The target is a pentapeptide repeat-containing protein from Cyanophyceae, or possibly one domain of it.

Target sequence: MTAEELLKRYAAGERDFSGVDLEGVDLSGADLSGANLSRANLLAADLSGANLSRVNFTYAKLSLAKFIGATLEDANVAETSVVGTSFENANLRGVSGSFGHAHGCFFHNTIGRSGEIFVGPDSIEG

Starting nanobody (the binder), numbered sequentially along the chain: EVQLVESGGGQVETGGSLRLSCQASGSLDSIHFIAWFRQRPGKEREFVATIKMKNGSTTYGSSVKGRFTISRDNAKSTVYLQMNSLKPEDTAVYYCYAEGKDDESWGQGTQVTVSS

Co-folded model of the target and the binder:
């Protein structure tokens, strides 16, 4: 599915995008709040600056994705794959669930589940 | 399930070079990316480098950018990490990681020791 098609369907009121293939898509700045993206393939997708509040990411593949400056407030991240994923400047306040597979994520100036600020390790650069 | 075998680790002096190999079982066709991670003594695993299988694009951790190069040989189902200008801080166990559509795999790790 292309970013354009996803956003058109979202604007039309659709919220269930479970299992969709969005690998490498550019969704930067998008408003997808409240969407169901469970089991979606978002490998290497660009979600920088997106509003992902209350999104269901359960079982999604988020490895190599960029959430730079995105808000994931109250999103569900249970059982996600987050390998090499950037959360620089992201807001993760209130996220539920635990990452299922997490390694090498970048957390720089990231707001954590309880509102704590992470300075983070080295950044991932493309 | 893809199996990964790392090789090429060893001991080298500061300023030296090593080349790590990560050989995958079977074809790379179902693999989305292969990455190198390392675990330094007393630290968590940290990202080193990755290569996407679809288009060959690469990404590096800031502490290794300019010194390490990730590359692949699809015919041999192998990914390499060329490590130049090695420093004592590069001492770690290096792990190869592959993520595909339905599975993830880690190699067993290969030790790299950089002496003063």
């Amino acid at each position: 599915m292309t970013a354009e098609e996803l956003l058109k369907r979202y604007a039309a009121g659709e919220r269930d995008f479970s299992g969709v293939d969005l690998e490498g898509v550019d969704l930067s700045g998008a408003d997808l709040s409240g969407a169901n993206l469970s089991r979606a393939n978002l490998l290497a997708a660009d979600l920088s600056g997106a509003n992902l509040s209350r999104v269901n990411f359960t079982y999604a593949k988020l490895s190599l994705a960029k959430f730079i400056g995105a808000t994931l407030e109250d999103a569900n991240v249970a059982e996600t794959s987050v390998v090499g994923t950037s959360f620089e400047n992201a807001n993760l306040r209130g996220v539920s669930g635990s990452f299922g597979h997490a390694h090498g994520c970048f957390f720089h100036n990231t707001i954590g589940r309880s509102g704590e600020i992470f300075v983070g390790p080295d950044s991932i650069e493309g | 399930e893809v199996q990964l075998v790392e090789s090429g680790g060893g001991q080298v002096e500061t300023g030296g070079s090593l080349r790590l190999s990560c050989q995958a079982s079977g074809s790379l066709d179902s693999i989305h990316f292969i990455a190198w991670f390392r675990q330094r003594p007393g630290k968590e695993r940290e990202f080193v480098a990755t290569i996407k299988m679809k288009n060959g694009s690469t990404t590096y951790g800031s502490s290794v950018k300019g010194r390490f190069t990730i590359s692949r040989d699809n015919a041999k189902s192998t990914v390499y990490l060329q490590m130049n200008s090695l420093k004592p801080e590069d001492t770690a166990v290096y792990y190869c990681y592959a993520e595909g559509k339905d599975d993830e795999s880690w190699g067993q790790g290969t030790q790299v020791t950089v002496s003063s």

All structures and binding outcomes here are predictions from modelled interfaces, not measurements.

## Round 1: positions 54 and 57

With arginine in place of Lys54 and lysine in place of Ser57, both in the binder's CDR2, predicted binding is essentially unchanged. Neither original residue holds a steady contact. Arg54 forms salt bridges with target Asp21 and Glu23, but Lys57 finds no partner, and binder Phe37 loses contact with target Gly104. The starting design remains the incumbent, the best so far.

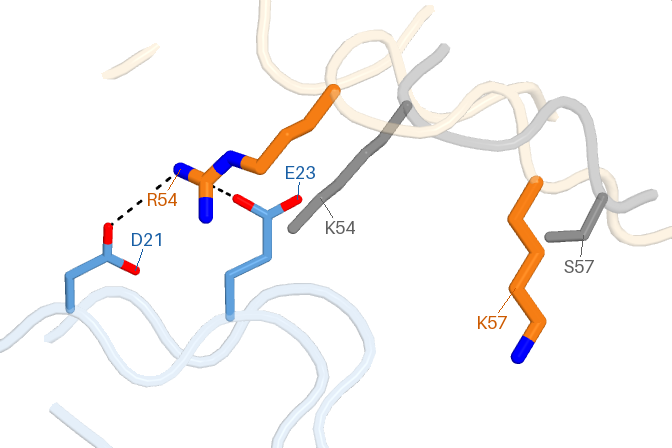
Arginine in place of Lys54 and lysine in place of Ser57 near target Asp21 and Glu23, with old side chains gray, new ones orange and target residues blue. Dashes in these pictures mark polar contacts in a single prediction; the text goes by what most predictions agree on, which may be fewer bonds.

## Round 2: position 99

Glutamine in place of Glu99, in CDR3, lowers predicted affinity and is rejected. The glutamate hydrogen-bonds to target Ser63, whereas the mutant cannot be placed reliably on the target. Glutamine is similar in size but neutral, which suggests that the charged carboxylate matters.

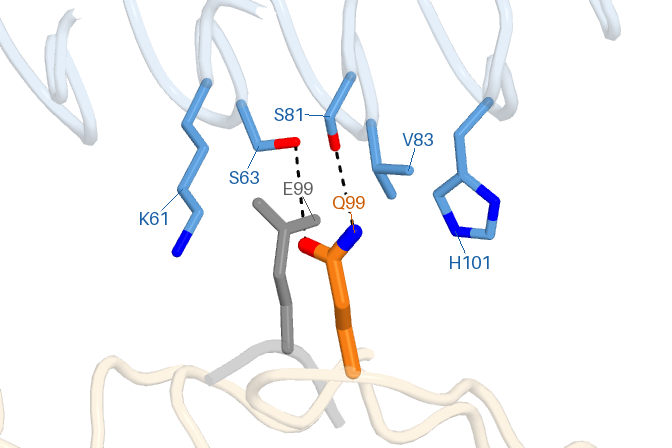
Glutamine in place of Glu99, with target Lys61, Ser63, Ser81, Val83 and His101.

## Round 3: position 59

Aspartate in place of Thr59, in CDR2, scores about level with the incumbent and is not kept. The threonine rests against target Ile124, while the aspartate only grazes target Lys66. The binder shifts, and its Phe47 leaves target Gly104, at no apparent net cost.

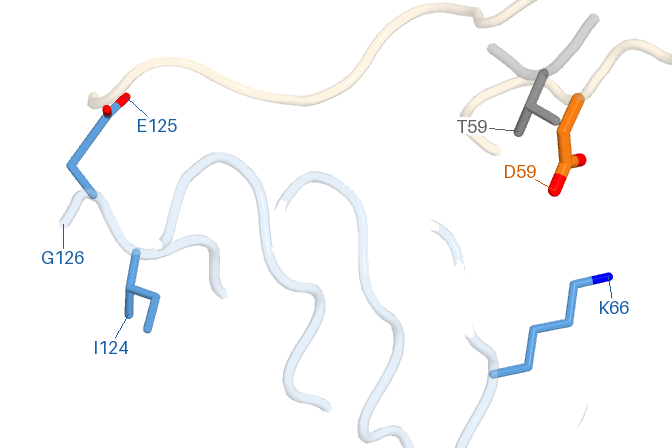
Aspartate in place of Thr59, with target Lys66, Ile124, Glu125 and Gly126.

## Round 4: positions 50 and 55

The modelled interaction gets stronger with glycine in place of Thr50 and serine in place of Asn55, and this CDR2 pair is carried forward. Thr50's contact with target Leu64 disappears, and position 55 has no steady partner before or after. However, binder Phe47 now meets Leu64, and binder Lys52 gains a salt bridge to target Glu23. Removing the threonine may let its neighbors settle closer, although neither mutation is tested alone.

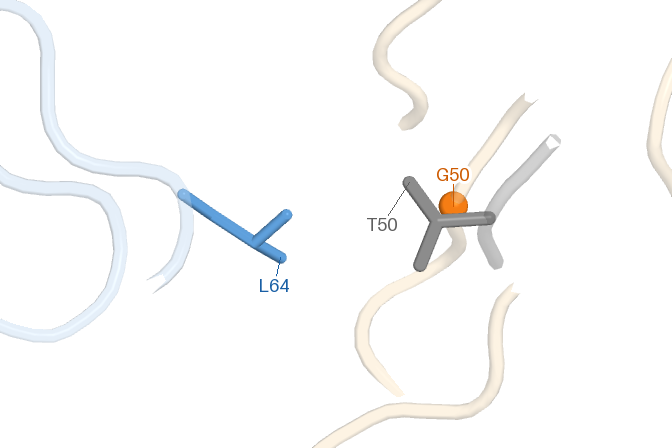
Glycine in place of Thr50, with target Leu64.

## Round 5: position 30

Aspartate in place of Ser30, in CDR1, leaves predicted affinity about where it was. Neither residue engages the target, so the added charge presumably faces solvent. Ser30 stays.

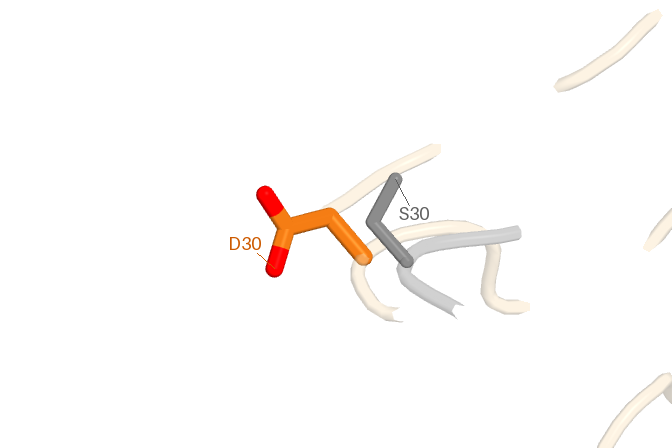
Aspartate in place of Ser30, with no target residue close enough to draw.

## Round 6: position 57

The calculation is indifferent to alanine in place of Ser57. Neither small side chain makes a lasting contact, so the hydroxyl appears dispensable. The incumbent stands.

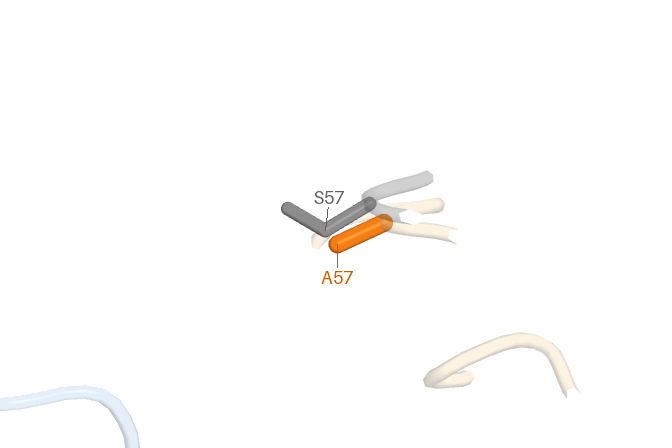
Alanine in place of Ser57, with no target residue close enough to draw.

## Round 7: positions 30 and 54

Combining aspartate in place of Ser30 with arginine in place of Lys54 makes no clear difference to predicted binding. Asp30 again lacks a partner. Arg54, unlike the lysine, pairs with target Glu23, but an exposed salt bridge may barely repay the cost of shedding water. Neither mutation is retained.

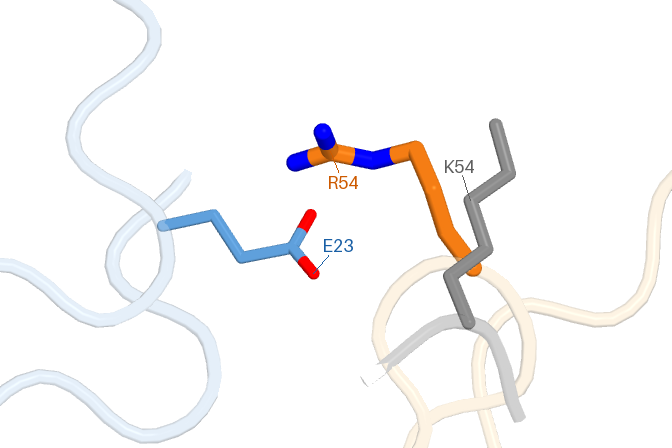
Arginine in place of Lys54, with target Glu23.

## Round 8: position 99

With asparagine in place of Glu99, predicted affinity falls sharply. In the incumbent, the glutamate hydrogen-bonds to target Ser63, Ser81 and His101; the mutant yields no dependable model of the complex. Asparagine gives up reach as well as charge, and probably cannot span this polar cluster. Glu99 stays.

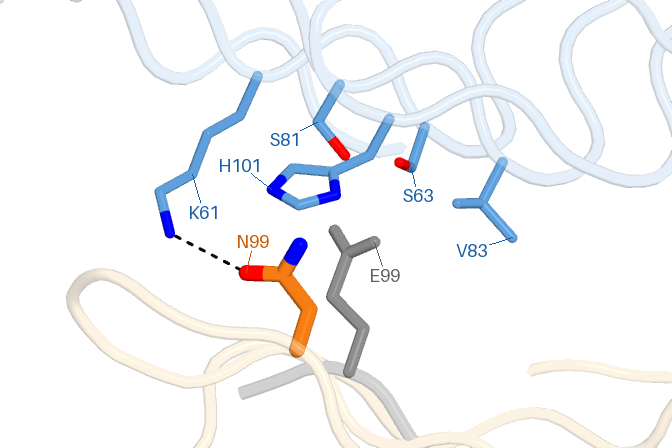
Asparagine in place of Glu99, with target Lys61, Ser63, Ser81, Val83 and His101.

## Round 9: positions 33 and 58

Tyrosine in place of Phe33 (CDR1), together with isoleucine in place of Thr58 (CDR2), scores far below the incumbent and is discarded. Phe33 nestles among target Leu43, Ser63, Leu64 and Val83, whereas Thr58 only brushes target Gly126. The mutant's placement is uncertain. An added hydroxyl could crowd that largely nonpolar patch, but the isoleucine may share the blame.

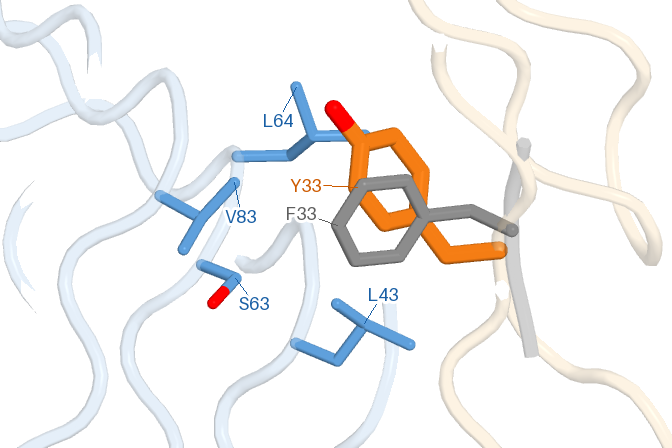
Tyrosine in place of Phe33, with target Leu43, Ser63, Leu64 and Val83.

## Round 10: position 52

Leucine in place of Lys52, in CDR2, greatly improves predicted binding and gives a new incumbent. Both side chains lie against target Glu23 and Ala44, and leucine forfeits the salt bridge to Glu23. The contacts alone do not explain the gain. Plausibly, this spot suits a hydrocarbon side chain better than a charge that must be partly stripped of water.

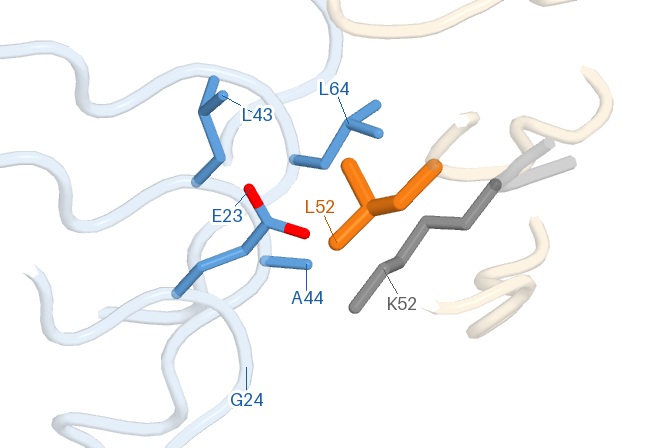
Leucine in place of Lys52, with target Glu23, Gly24, Leu43, Ala44 and Leu64.

## Round 11: position 102

Predicted affinity holds steady with leucine in place of Asp102, in CDR3. Neither residue has a persistent target contact, so the extra hydrophobic surface seems to have nothing to cover. The mutation is dropped.

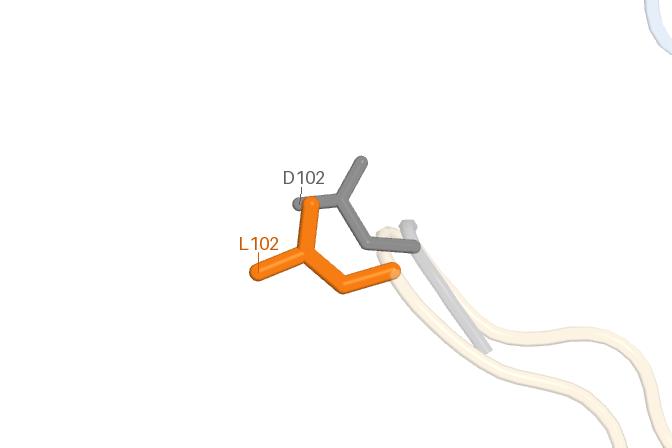
Leucine in place of Asp102, with no target residue close enough to draw.

## Round 12: positions 101 and 102

Histidine in place of Lys101 and isoleucine in place of Asp102, both in CDR3, score about the same as the incumbent and are not adopted. A backbone hydrogen bond from binder residue 101 to target Lys61 fades to a glancing contact, while Ile102 just reaches target His101. This part of the loop appears tolerant.

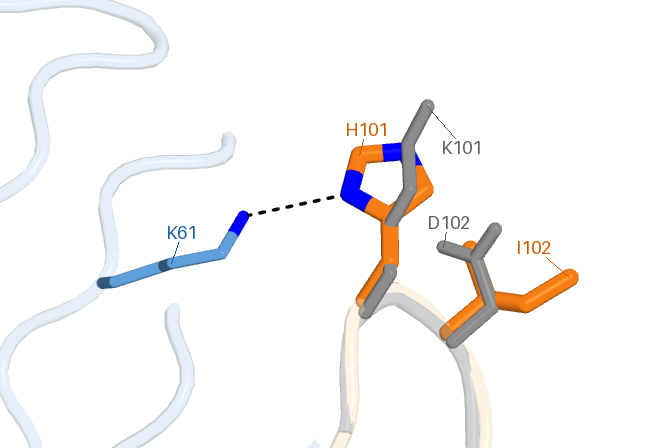
Histidine in place of Lys101 and isoleucine in place of Asp102, with target Lys61.

## Round 13: positions 50 and 99

With tyrosine in place of Gly50 and leucine in place of Glu99, the modelled interaction gets much weaker. Leu99 cannot reproduce the glutamate's hydrogen bonds to target Ser63 and Ser81. Tyr50 contacts target Leu64, but binder Phe47 loses Leu64 and Gly84 of the target, and binder Leu52 loses target Glu23. Lost polar anchoring and renewed crowding could both contribute, and the pair is rejected.

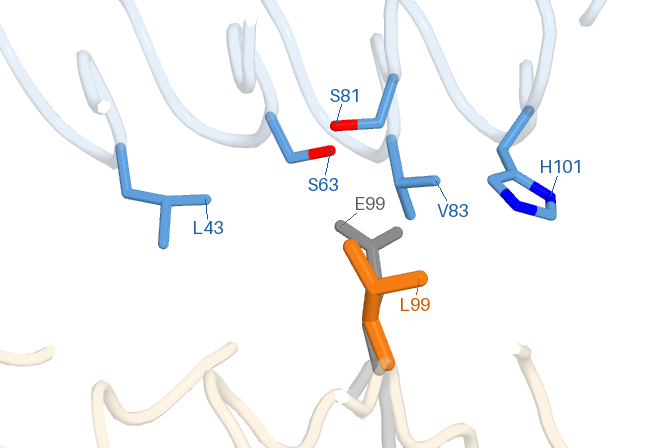
Leucine in place of Glu99, with target Leu43, Ser63, Ser81, Val83 and His101.

## Round 14: positions 55 and 101

The calculation disfavors arginine in place of Ser55 combined with tyrosine in place of Lys101. Where serine merely skims target Glu23, Arg55 forms salt bridges with target Asp21 and Glu23. Tyr101 loses the backbone hydrogen bond to target Lys61, but that loss was tolerated in round 12, so the contacts leave the decline unexplained. The incumbent stands.

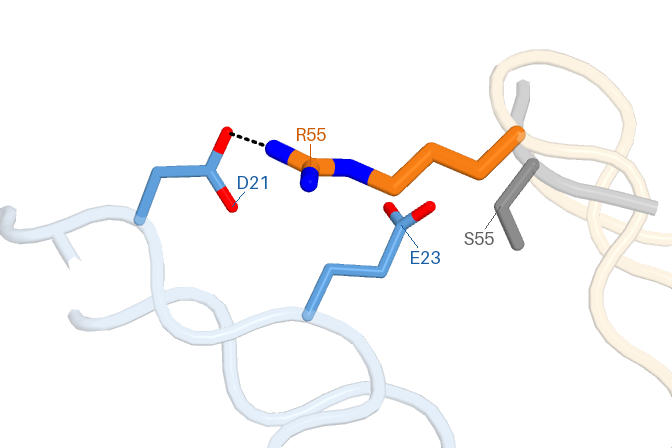
Arginine in place of Ser55, with target Asp21 and Glu23.

## Round 15: positions 97 and 104

Predicted binding is reduced by tryptophan in place of Tyr97 together with asparagine in place of Glu104, both in CDR3. Trp97 preserves the tyrosine's contacts with target Val83 and His103. Glu104 lies against target His101 and His103 and hydrogen-bonds to the latter, while the shorter, neutral Asn104 scarcely reaches His101. That loss is the likelier cause, though the larger ring may also matter. Neither mutation is kept.

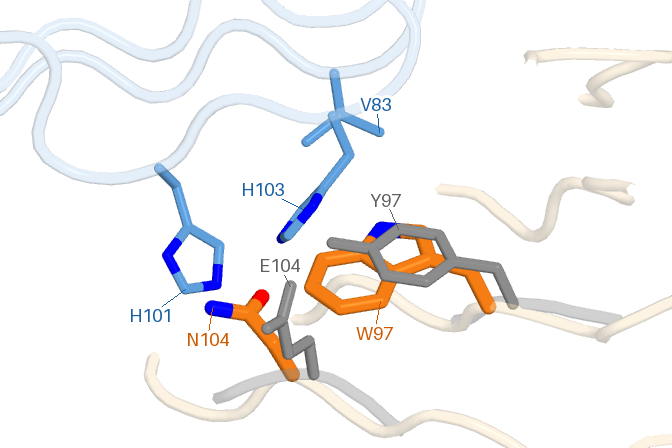
Tryptophan in place of Tyr97 and asparagine in place of Glu104, with target Val83, His101 and His103.

## Round 16: positions 52 and 59

Methionine in place of Leu52 and tryptophan in place of Thr59 leave the modelled interaction about as strong as before. Met52 keeps leucine's contacts and adds target Leu43 and Leu64. Trp59 covers target Ala44 and Leu64, where threonine only grazed Leu64. The wider coverage brings no evident benefit, and the incumbent is retained.

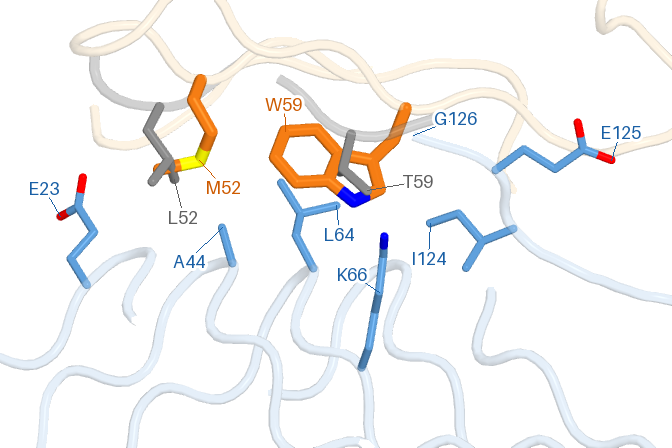
Methionine in place of Leu52 and tryptophan in place of Thr59, with target Glu23, Ala44, Leu64, Lys66, Ile124, Glu125 and Gly126.

## Round 17: positions 54 and 57

With arginine in place of Lys54 and lysine in place of Ser57, predicted affinity rises, and both are carried forward. Arg54 turns the lysine's faint contacts with target Asp21 and Glu23 into salt bridges. Unlike the unengaged serine, Lys57 lies along target Gly24 and hydrogen-bonds to the backbone of target Gly24 and Ala44. The same pair made no difference in round 1, when Lys57 had no partner. The intervening mutations at 50, 52 and 55 may have brought CDR2 into a more suitable position.

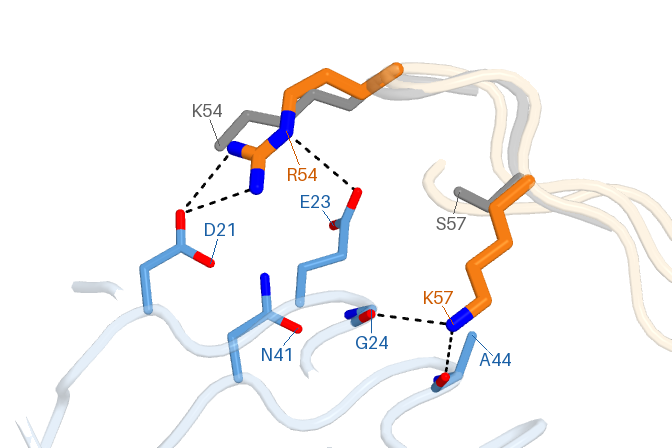
Arginine in place of Lys54 and lysine in place of Ser57, with target Asp21, Glu23, Gly24, Asn41 and Ala44.

## Round 18: positions 54 and 97

Serine in place of Arg54, with alanine in place of Tyr97, scores below the incumbent and is set aside. Ser54 hydrogen-bonds to target Glu23 but cannot replace the salt bridges. Ala97 loses the ring's contacts with target Val83 and His103, and binder Phe37 trades target His103 for Gly84. Either truncation could account for the fall.

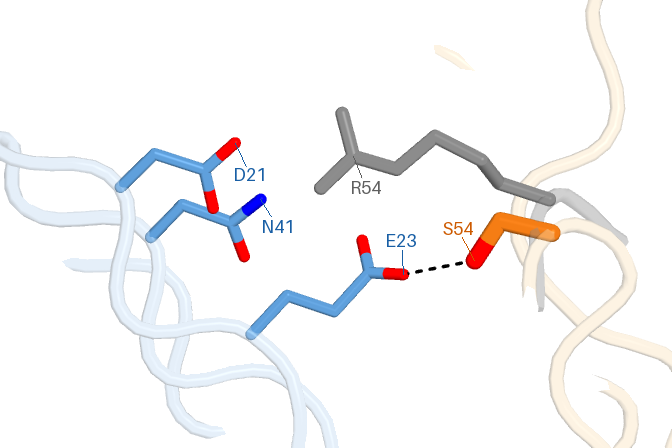
Serine in place of Arg54, with target Asp21, Glu23 and Asn41.

## The best design

The design from round 17 is the best overall, with a confidently modelled interface and predicted binding far above that of the start. Its mutations, all in CDR2, give Gly50, Leu52, Arg54, Ser55 and Lys57.

Final sequence: EVQLVESGGGQVETGGSLRLSCQASGSLDSIHFIAWFRQRPGKEREFVAGILMRSGKTTYGSSVKGRFTISRDNAKSTVYLQMNSLKPEDTAVYYCYAEGKDDESWGQGTQVTVSS

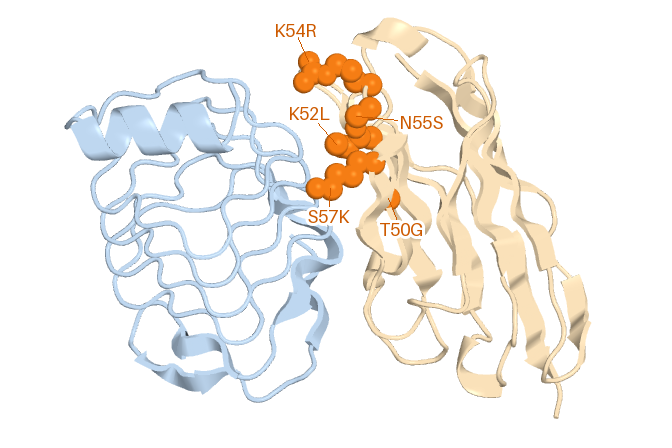
The whole final complex, with the target pale blue, the binder pale orange and side chains that differ from the start as orange spheres.

## What the predictions favor

The predictions favor an aromatic core. Binder Phe33 covers target Leu43, Leu64 and Val83, with His32 and framework Phe47 alongside, while binder Phe37, Tyr97 and Trp106 gather around target His103. Beside this core they favor long acidic side chains: binder Glu99 for target Ser63 and His101, and, less certainly, binder Glu104 for target His103.

In CDR2, the preferred arrangement has glycine at 50 and a nonpolar residue at 52, where leucine against target Glu23 and Ala44 gives the largest predicted gain. In that setting, and as a pair, binder Arg54 suits target Asp21 and Glu23, and binder Lys57 suits the backbone of target Gly24 and Ala44.

The clearest things to avoid are a neutral residue at binder position 99 and lysine at 52. Tyrosine at 33 or 50, arginine at 55 and replacements of Tyr97 are also suspect, though each is disfavored only in combination. The substitutions tried at binder positions 30, 59 and 102 bring no predicted gain, and added salt bridges or hydrophobic contacts do not by themselves ensure one.